Scientist: What kind of surface does the binder cover on this target, a secretion system C-terminal sorting domain-containing protein from the Chryseobacterium group?

Colleague: A mix of strands and loops, with many tyrosines, aliphatic side chains and acidic groups. Every structure and every change in binding here is a prediction, not a measurement.

Scientist: The target sequence is: MFPIIGAQKSFDQPLDYNDTTISFDVLVTETDGSIFEMAAYGISADEEYYPVFDLAFDYSGTLHVITSIDYDMEDTGISWQPNQWYKVTVKVSANEIKYFIDGTLIYTTPNFTQINLEGMNFLHDNYGGDAYIDNIKINEANMAVSSATKGNIAVYPNPVKTNLHFNLPHGEVVSAIRIHNIAGQTVINRKLSTPAINLEHLKAGAYIITVTTNKGTIYSSKFIKE

The starting binder, a nanobody, is: EVQLVESGGGLVQPGGSLRLSCAASGRKFNIFPMGWFRQAPGKGRELVASIRKSSDRTYYPDSVEGRFTISRDNAKRMVYLQMNSLRAEDTAVYYCAAGESIYSEGSFEYWGQGTQVTVSS

Backbone model:
């Protein structure tokens, strides 16, 4: 049995840096003399590869994260323990990269490259011990829902004052909706059984509605609230 | 794809210093760890220094620790090996390498042509 020394996963399609979630389970057997890095990279407009994120289970016993395109790493001060499985989740958005351990947010950095993700690599610096990864998921929410392709729908009226209506393809019935403001904050998240929602108390502005159907298909549209 | 070209080898007296340079070209330099290997006549290649994508994360075997220093300049696409307090046993061809891992020769995918270092009176 040999330890994991390095592994790479290239994505079939570039992942959108505006909204990408990657998760995996990791176990590292020793702190002293061993570092395990989990990193993602992409290609920028200059056709060069650059880092997007890097989380290291550092040999010092703390977690380290990348903070710059020049690969500066920062000690988060968050401890980790050997021989314990952790679920790591990294959420990449337009302005921020957020790192979660077992569902708890542990660190946030700016998105210093703002490039789509082309792949990941995993590097174990095996001065001692071993590292194991399992259960790699990319956009789990999209995979769990995207048994059908995300699409656009018509919404009306637009602009809307009170009741927003939307048309769904034949045979599809709304089950839930989410409405986000332009900052990406969810302002409404509701189950629905009819293709309409009262927005009387929603603040005037620009929004995105995401509609989930009984078939698991996700549709979206922009609208203006007056 | 990375292409690597070493320079800076030569003849030096025991106790002397040399600085090896590795010029990298290609698209993945910024995301690969880098290493220096050496091969003496009749011996296998051995790792003498490695550096992760972050320049502050380095490794040296006991035979060179404290004497050799690896560094990288991502903007210039350069990797360096500063060799101090050179000994006769440091005589070898030195190779720059790049790849997804820093632990073993088999983990490095890209190799330079090598540069000769000779330590002799």
């Amino acid at each position: 049995m040999f330890p994991i020394i390095g592994a790479q996963k290239s994505f079939d399609q570039p992942l959108d840096y505006n909204d990408t979630t990657i998760s995996f389970d990791v176990l590292v057997t020793e702190t002293d003399g061993s570092i395990f890095e989990m990193a993602a990279y992409g290609i920028s407009a200059d056709e060069e590869y650059y880092p997007v994120f890097d989380l290291a289970f550092d040999y010092s016993g703390t977690l380290h994260v990348i903070t710059s395109i020049d690969y500066d790493m920062e000690d988060t001060g968050i401890s980790w323990q050997p021989n314990q499985w952790y679920k790591v989740t990294v959420k990449v958005s337009a302005n921020e990269i957020k790192y979660f351990i077992d569902g708890t947010l542990i660190y946030t950095t700016p998105n210093f490259t703002q490039i789509n993700l082309e792949g990941m690599n995993f590097l174990h610096d095996n001065y001692g011990g071993d590292a194991y990864i399992d259960n790699i998921k990319i956009n789990e929410a999209n995979m769990a829902v995207s048994s059908a392709t995300k699409g656009n729908i018509a919404v009306y009226p637009n602009p809307v004052k009170t009741n927003l209506h939307f048309n769904l393809p034949h045979g599809e019935v709304v089950s839930a909706i989410r409405i986000h403001n332009i900052a990406g904050q969810t302002v409404i998240n509701r189950k629905l059984s009819t293709p309409a929602i009262n927005l009387e108390h929603l603040k005037a502005g620009a929004y995105i509605i995401t509609v989930t159907t009984n078939k698991g298909t996700i549709y979206s549209s922009k609208f203006i609230k007056e | 794809e990375v292409q690597l070209v070493e320079s800076g080898g030569g003849l030096v007296q025991p106790g002397g210093s040399l600085r090896l340079s590795c010029a990298a070209s290609g698209r993945k330099f910024n995301i690969f760890p880098m290493g220096w290997f050496r091969q003496a006549p009749g011996k296998g290649r051995e790792l003498v220094a490695s550096i992760r994508k972050s320049s502050d994360r380095t490794y040296y075997p006991d035979s060179v620790e404290g004497r050799f220093t690896i560094s990288r300049d991502n903007a210039k696409r350069m990797v360096y090996l500063q060799m101090n307090s050179l000994r006769a046993e440091d005589t070898a061809v030195y190779y720059c390498a790049a790849g997804e891992s820093i632990y073993s020769e088999g983990s490095f995918e890209y190799w330079g042509q090598g540069t000769q270092v000779t330590v002799s009176s």

Colleague: Numbering runs sequentially along each chain, with no antibody scheme. The starting design can't be placed on the target with confidence, so its contacts are unknown.

Scientist: Take K53D/R57K/T58Y in the binder's CDR2 with Y103F in CDR3. Is that variant worse at binding than the start?

Colleague: Yes, it's predicted to be worse. It has no reliable pose either, so contacts can't explain why.

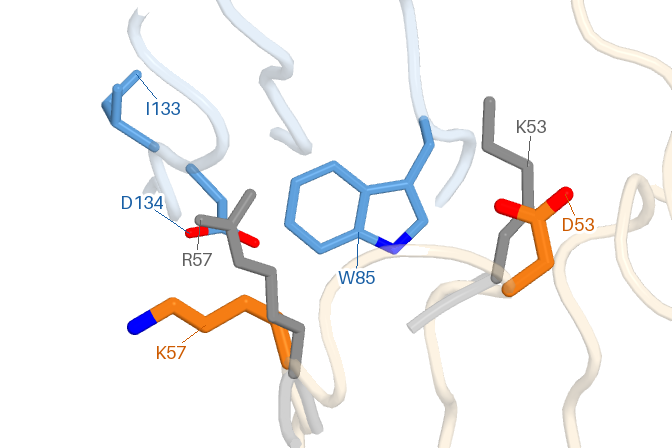
R57K and K53D near target W85, I133 and D134, with old side chains gray, new ones orange and target residues blue. Each close-up shows one of several predicted models, with close polar atoms joined by dashes; the text goes by what most predictions agree on, which may be fewer bonds.

Scientist: Back on the start, predict the outcome of N30S/S54T/Y59K/I102E on complex formation.

Colleague: It's predicted to be disfavoured. The placement stays uncertain, and no one substitution can be blamed.

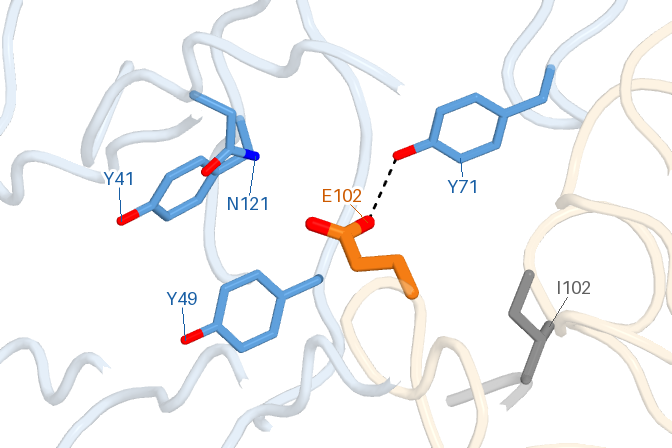
I102E with target Y41, Y49, Y71 and N121.

Scientist: Does I31F/Y103L, in CDR1 and CDR3, leave binding intact?

Colleague: Yes, predicted binding is essentially untouched. There's still no dependable pose, and the start remains the incumbent, the design to beat.

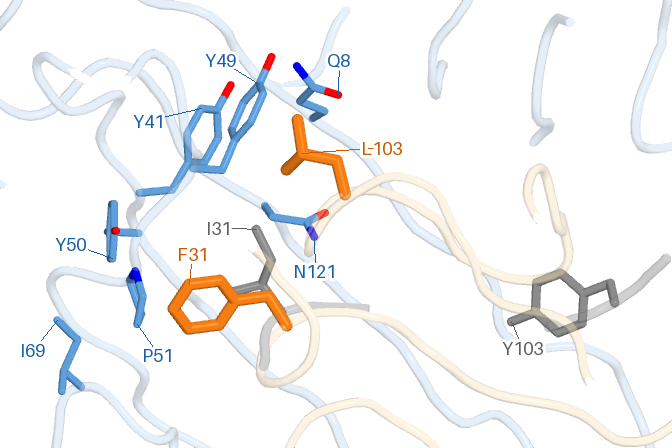
I31F and Y103L with target residues including Y41, Y49, Y50 and P51.

Scientist: Which direction does affinity move with S54T alone, in CDR2?

Colleague: Downward, in the prediction. Threonine adds only a methyl group, and without a settled pose the cause is unclear.

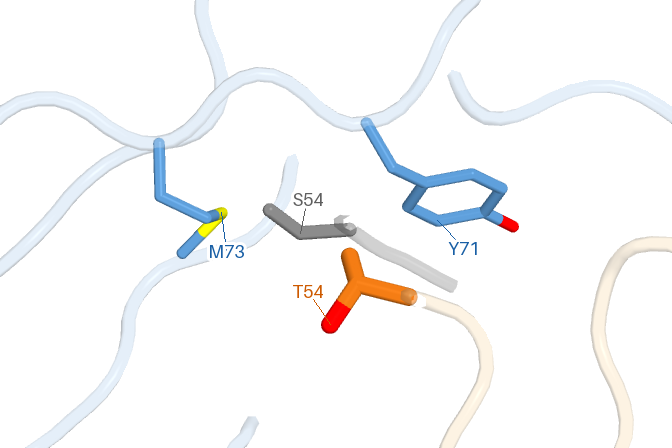
S54T with target Y71 and M73.

Scientist: Does F32Y/R57Y/E100L/S104Y, spanning all three CDRs, improve binding, or is it a liability?

Colleague: It improves predicted binding and becomes the incumbent, now with a credible pose. Binder Y57 rests against target I35 and Y59, binder L100 against target A7 and Q8, and binder Y104 against target I5. Binder Y32 just grazes target Q8. Replacing charged or small side chains with aromatic and aliphatic ones plausibly suits these largely nonpolar spots, though the four share the credit.

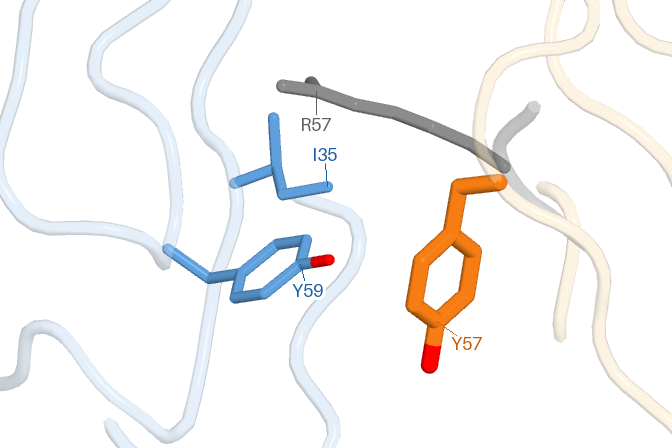
R57Y with target I35 and Y59.

Scientist: In that incumbent, binder R27 in CDR1 lies along target E47, E48 and Y49, while binder S54 brushes target Y71 and M73. Would R27Q/S54D be considered affinity-maturing?

Colleague: No, it erodes predicted affinity severely, and the pose becomes unreliable. It removes a positive charge beside two glutamates and adds a negative one near an acidic surface. Either could be responsible.

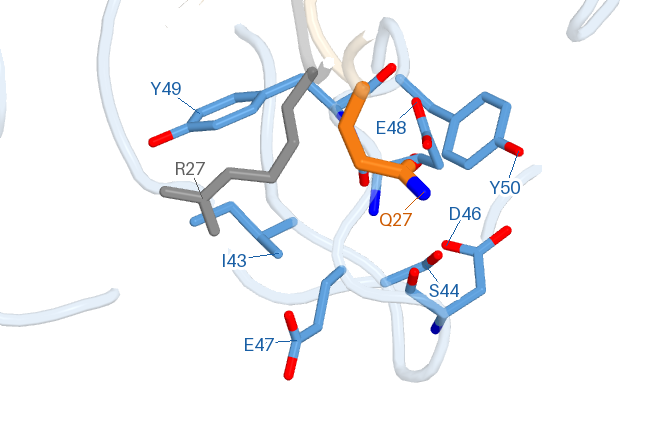
R27Q with target residues including E47, E48 and Y49.

Scientist: Consider S54T on this background, with the serine lightly touching target Y71 and M73. Is it worse than the incumbent?

Colleague: Yes, it's computed to be worse, and no clear pose survives. Perhaps a branched side chain fits poorly or alters the loop, but such slight contacts don't explain it.

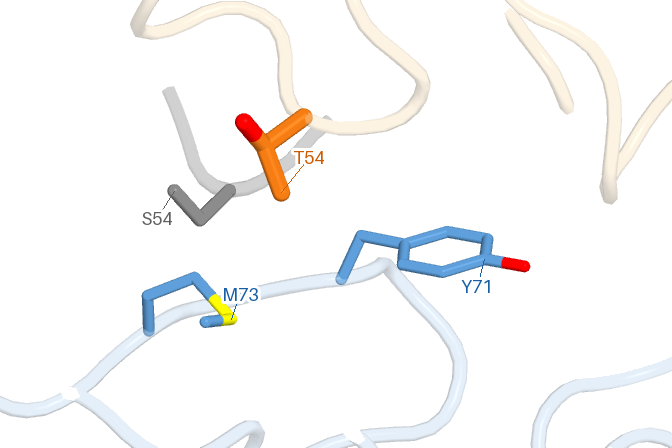
S54T beside target Y71 and M73.

Scientist: Binder R52 in CDR2 leans on target I35 and forms salt bridges with target E37 and D58. Predict the outcome of R52I/S54D, which also changes that serine.

Colleague: Complex formation is predicted to be strongly disfavoured, with no trustworthy placement. Isoleucine can't form those salt bridges, a likely cost. But S54D appears in both large losses so far, so R52I can't take sole blame.

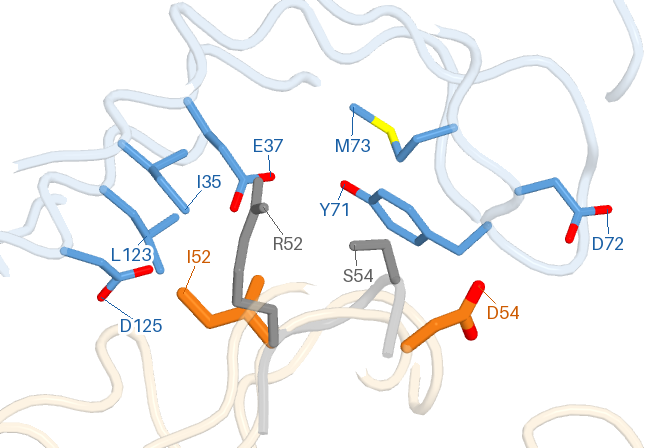
R52I and S54D with target residues including I35, E37, Y71 and M73.

Scientist: Binder G26 skims target E48, and binder K28 sits against target Y49. Binder D56 is near the like-charged target D58, and binder I102 contacts target D125, with a backbone hydrogen bond. Does G26L/K28G/D56N/I102W leave binding intact?

Colleague: No, it impairs predicted binding and leaves the pose in doubt. Any repulsion relieved by D56N may be outweighed by losing the lysine's packing, moving a flexible glycine or accommodating a bulky tryptophan.

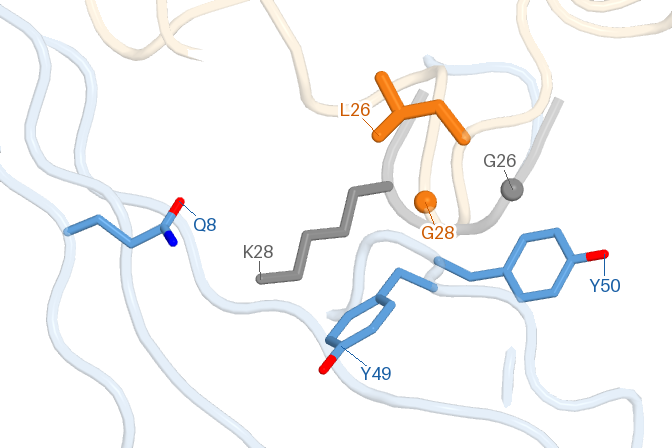
K28G and G26L with target Q8, Y49 and Y50.

Scientist: Binder N30 hydrogen-bonds to the backbone of target Y49, while binder E109 in CDR3 has no consistent partner. Which direction does affinity move with N30A/E109R?

Colleague: Sharply downward, as modelled, and the binder loses its defined position. Alanine gives up the hydrogen bond and offers little packing in return. The charge reversal could also matter, though the contacts don't show how.

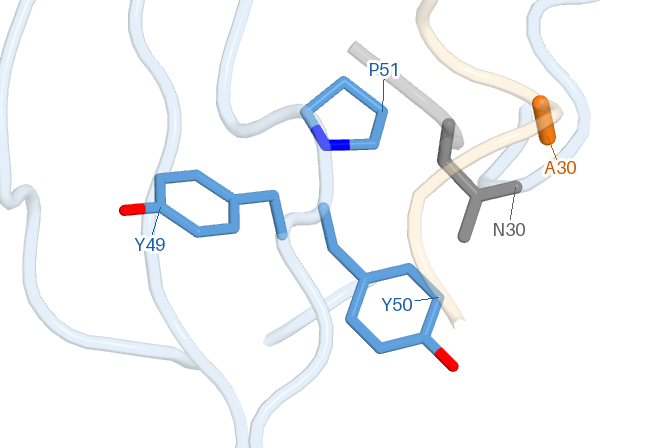
N30A with target Y49, Y50 and P51.

Scientist: Binder K53 forms salt bridges with target E37 and D54, and both packs against and hydrogen-bonds to target Y71. Does K53H improve binding, or is it a liability?

Colleague: It improves predicted binding and is carried forward. Binder H53 hydrogen-bonds to target E37 and nestles against target Y71 and L123. A compact polar ring seems to suit this partly hydrophobic spot, even at the cost of salt bridges.

The pose shifts too. Binder K28, S54 and L100 gain contacts with target Q8, Y71 and N121, respectively, while binder I31 loses a backbone hydrogen bond to target N121 and binder Y57 leaves target I35. The benefit may therefore be partly indirect.

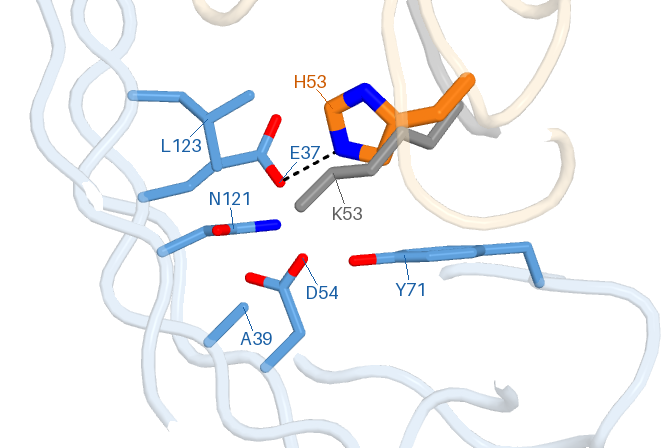
K53H with target residues including E37, D54, Y71 and L123.

Scientist: In CDR3, binder S101 grazes target H124 and D125, and binder I102 keeps its packing and backbone bond with target D125. Would S101Q/I102K count as affinity-maturing?

Colleague: No, it erodes predicted affinity. Binder Q101 only brushes target G6 and A7, and binder K102 finds no stable partner. The pose moves, giving binder Y57 contacts with target I35 and D58 but pulling binder Y103 off target D125. Losing the hold on that aspartate probably hurts, and a nearby lysine doesn't guarantee a salt bridge.

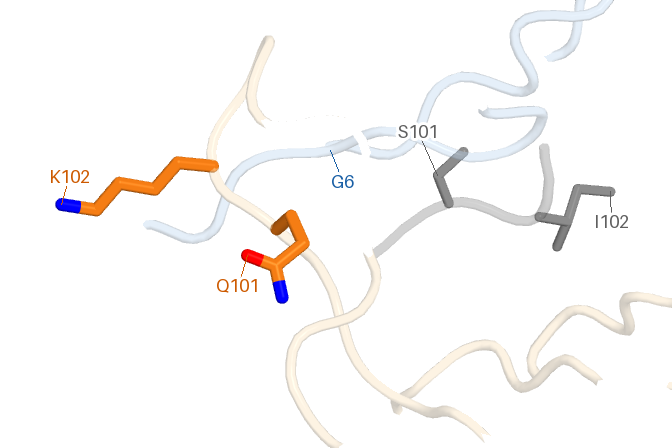
S101Q and I102K with target G6.

Scientist: Back on the K53H incumbent, binder N30 bonds to the backbone of target Y49, and binder I31 touches target Y41 and Y50. Is N30L/I31F worse at binding?

Colleague: No, it's predicted to be better and becomes the incumbent. Binder L30 lies against target Y50, and binder F31 settles among target F2, P3, Y41, Y49, Y50, P51 and Y71. As the pose shifts, binder K28 and Y32 trade hydrogen bonds with target Q8 for packing on target F2 and P3, respectively.

Phenylalanine plausibly fills this cluster of rings better, and leucine may repay the lost hydrogen bond as alanine could not. Neither is tested alone, and I31F brought no predicted gain alongside Y103L on the start, so context seems to matter.

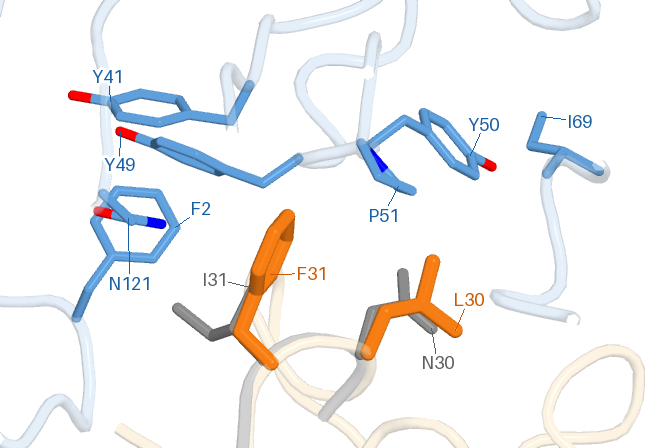
I31F and N30L with target residues including F2, Y41, Y49, Y50 and P51.

Scientist: Binder R52 still contacts target I35 and pairs with target E37, and binder Y103 rests on target Y127. Predict the outcome of R52D/Y103L.

Colleague: Complex formation is predicted to be heavily disfavoured, with no convincing pose. Aspartate would face a glutamate, turning attraction into repulsion. That's the likelier cause, although losing the tyrosine's ring may contribute.

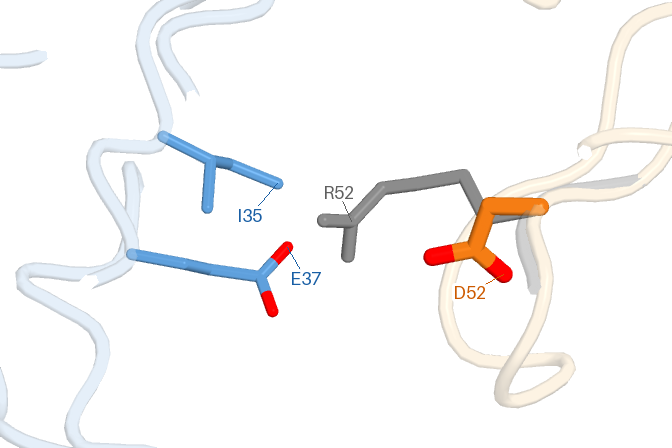
R52D with target I35 and E37.

Scientist: Which design is best overall?

Colleague: The one combining F32Y/R57Y/E100L/S104Y, K53H and N30L/I31F. Its predicted binding is far better than the start's, with moderate confidence in the interface.

Its sequence is: EVQLVESGGGLVQPGGSLRLSCAASGRKFLFYPMGWFRQAPGKGRELVASIRHSSDYTYYPDSVEGRFTISRDNAKRMVYLQMNSLRAEDTAVYYCAAGLSIYYEGSFEYWGQGTQVTVSS

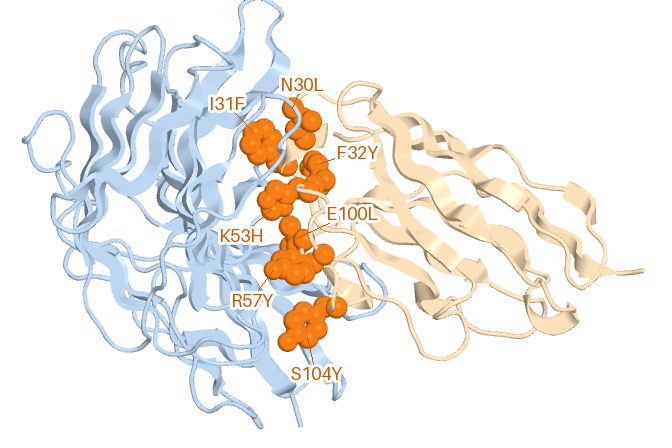
The final complex, with the target pale blue, the binder pale orange and side chains that differ from the start as orange spheres.

Scientist: So what does this target want from a binder?

Colleague: The predictions favor hydrophobic packing supported by well-placed charges. In CDR1, that means F31 in the target's aromatic cluster, flanked by L30 and Y32, with R27 and K28 along target Y49. In CDR2, it means a positive R52 and a hydrogen-bonding H53 at target E37, a small S54, and an aromatic Y57 against target I35 and Y59.

In CDR3, binder L100 covers target P3 and I5, binder S101 hydrogen-bonds to target D125, binder Y103 meets target Y127, and binder Y104 meets target I208 and K222. Binder E109 and framework R77 form salt bridges with target R178 and E48, respectively.

The predictions argue against threonine at binder position 54. More tentatively, since these substitutions come in groups, they discourage acidic residues at binder positions 52 to 54, removing R27 or R52, replacing I102, and reversing the charge of E109.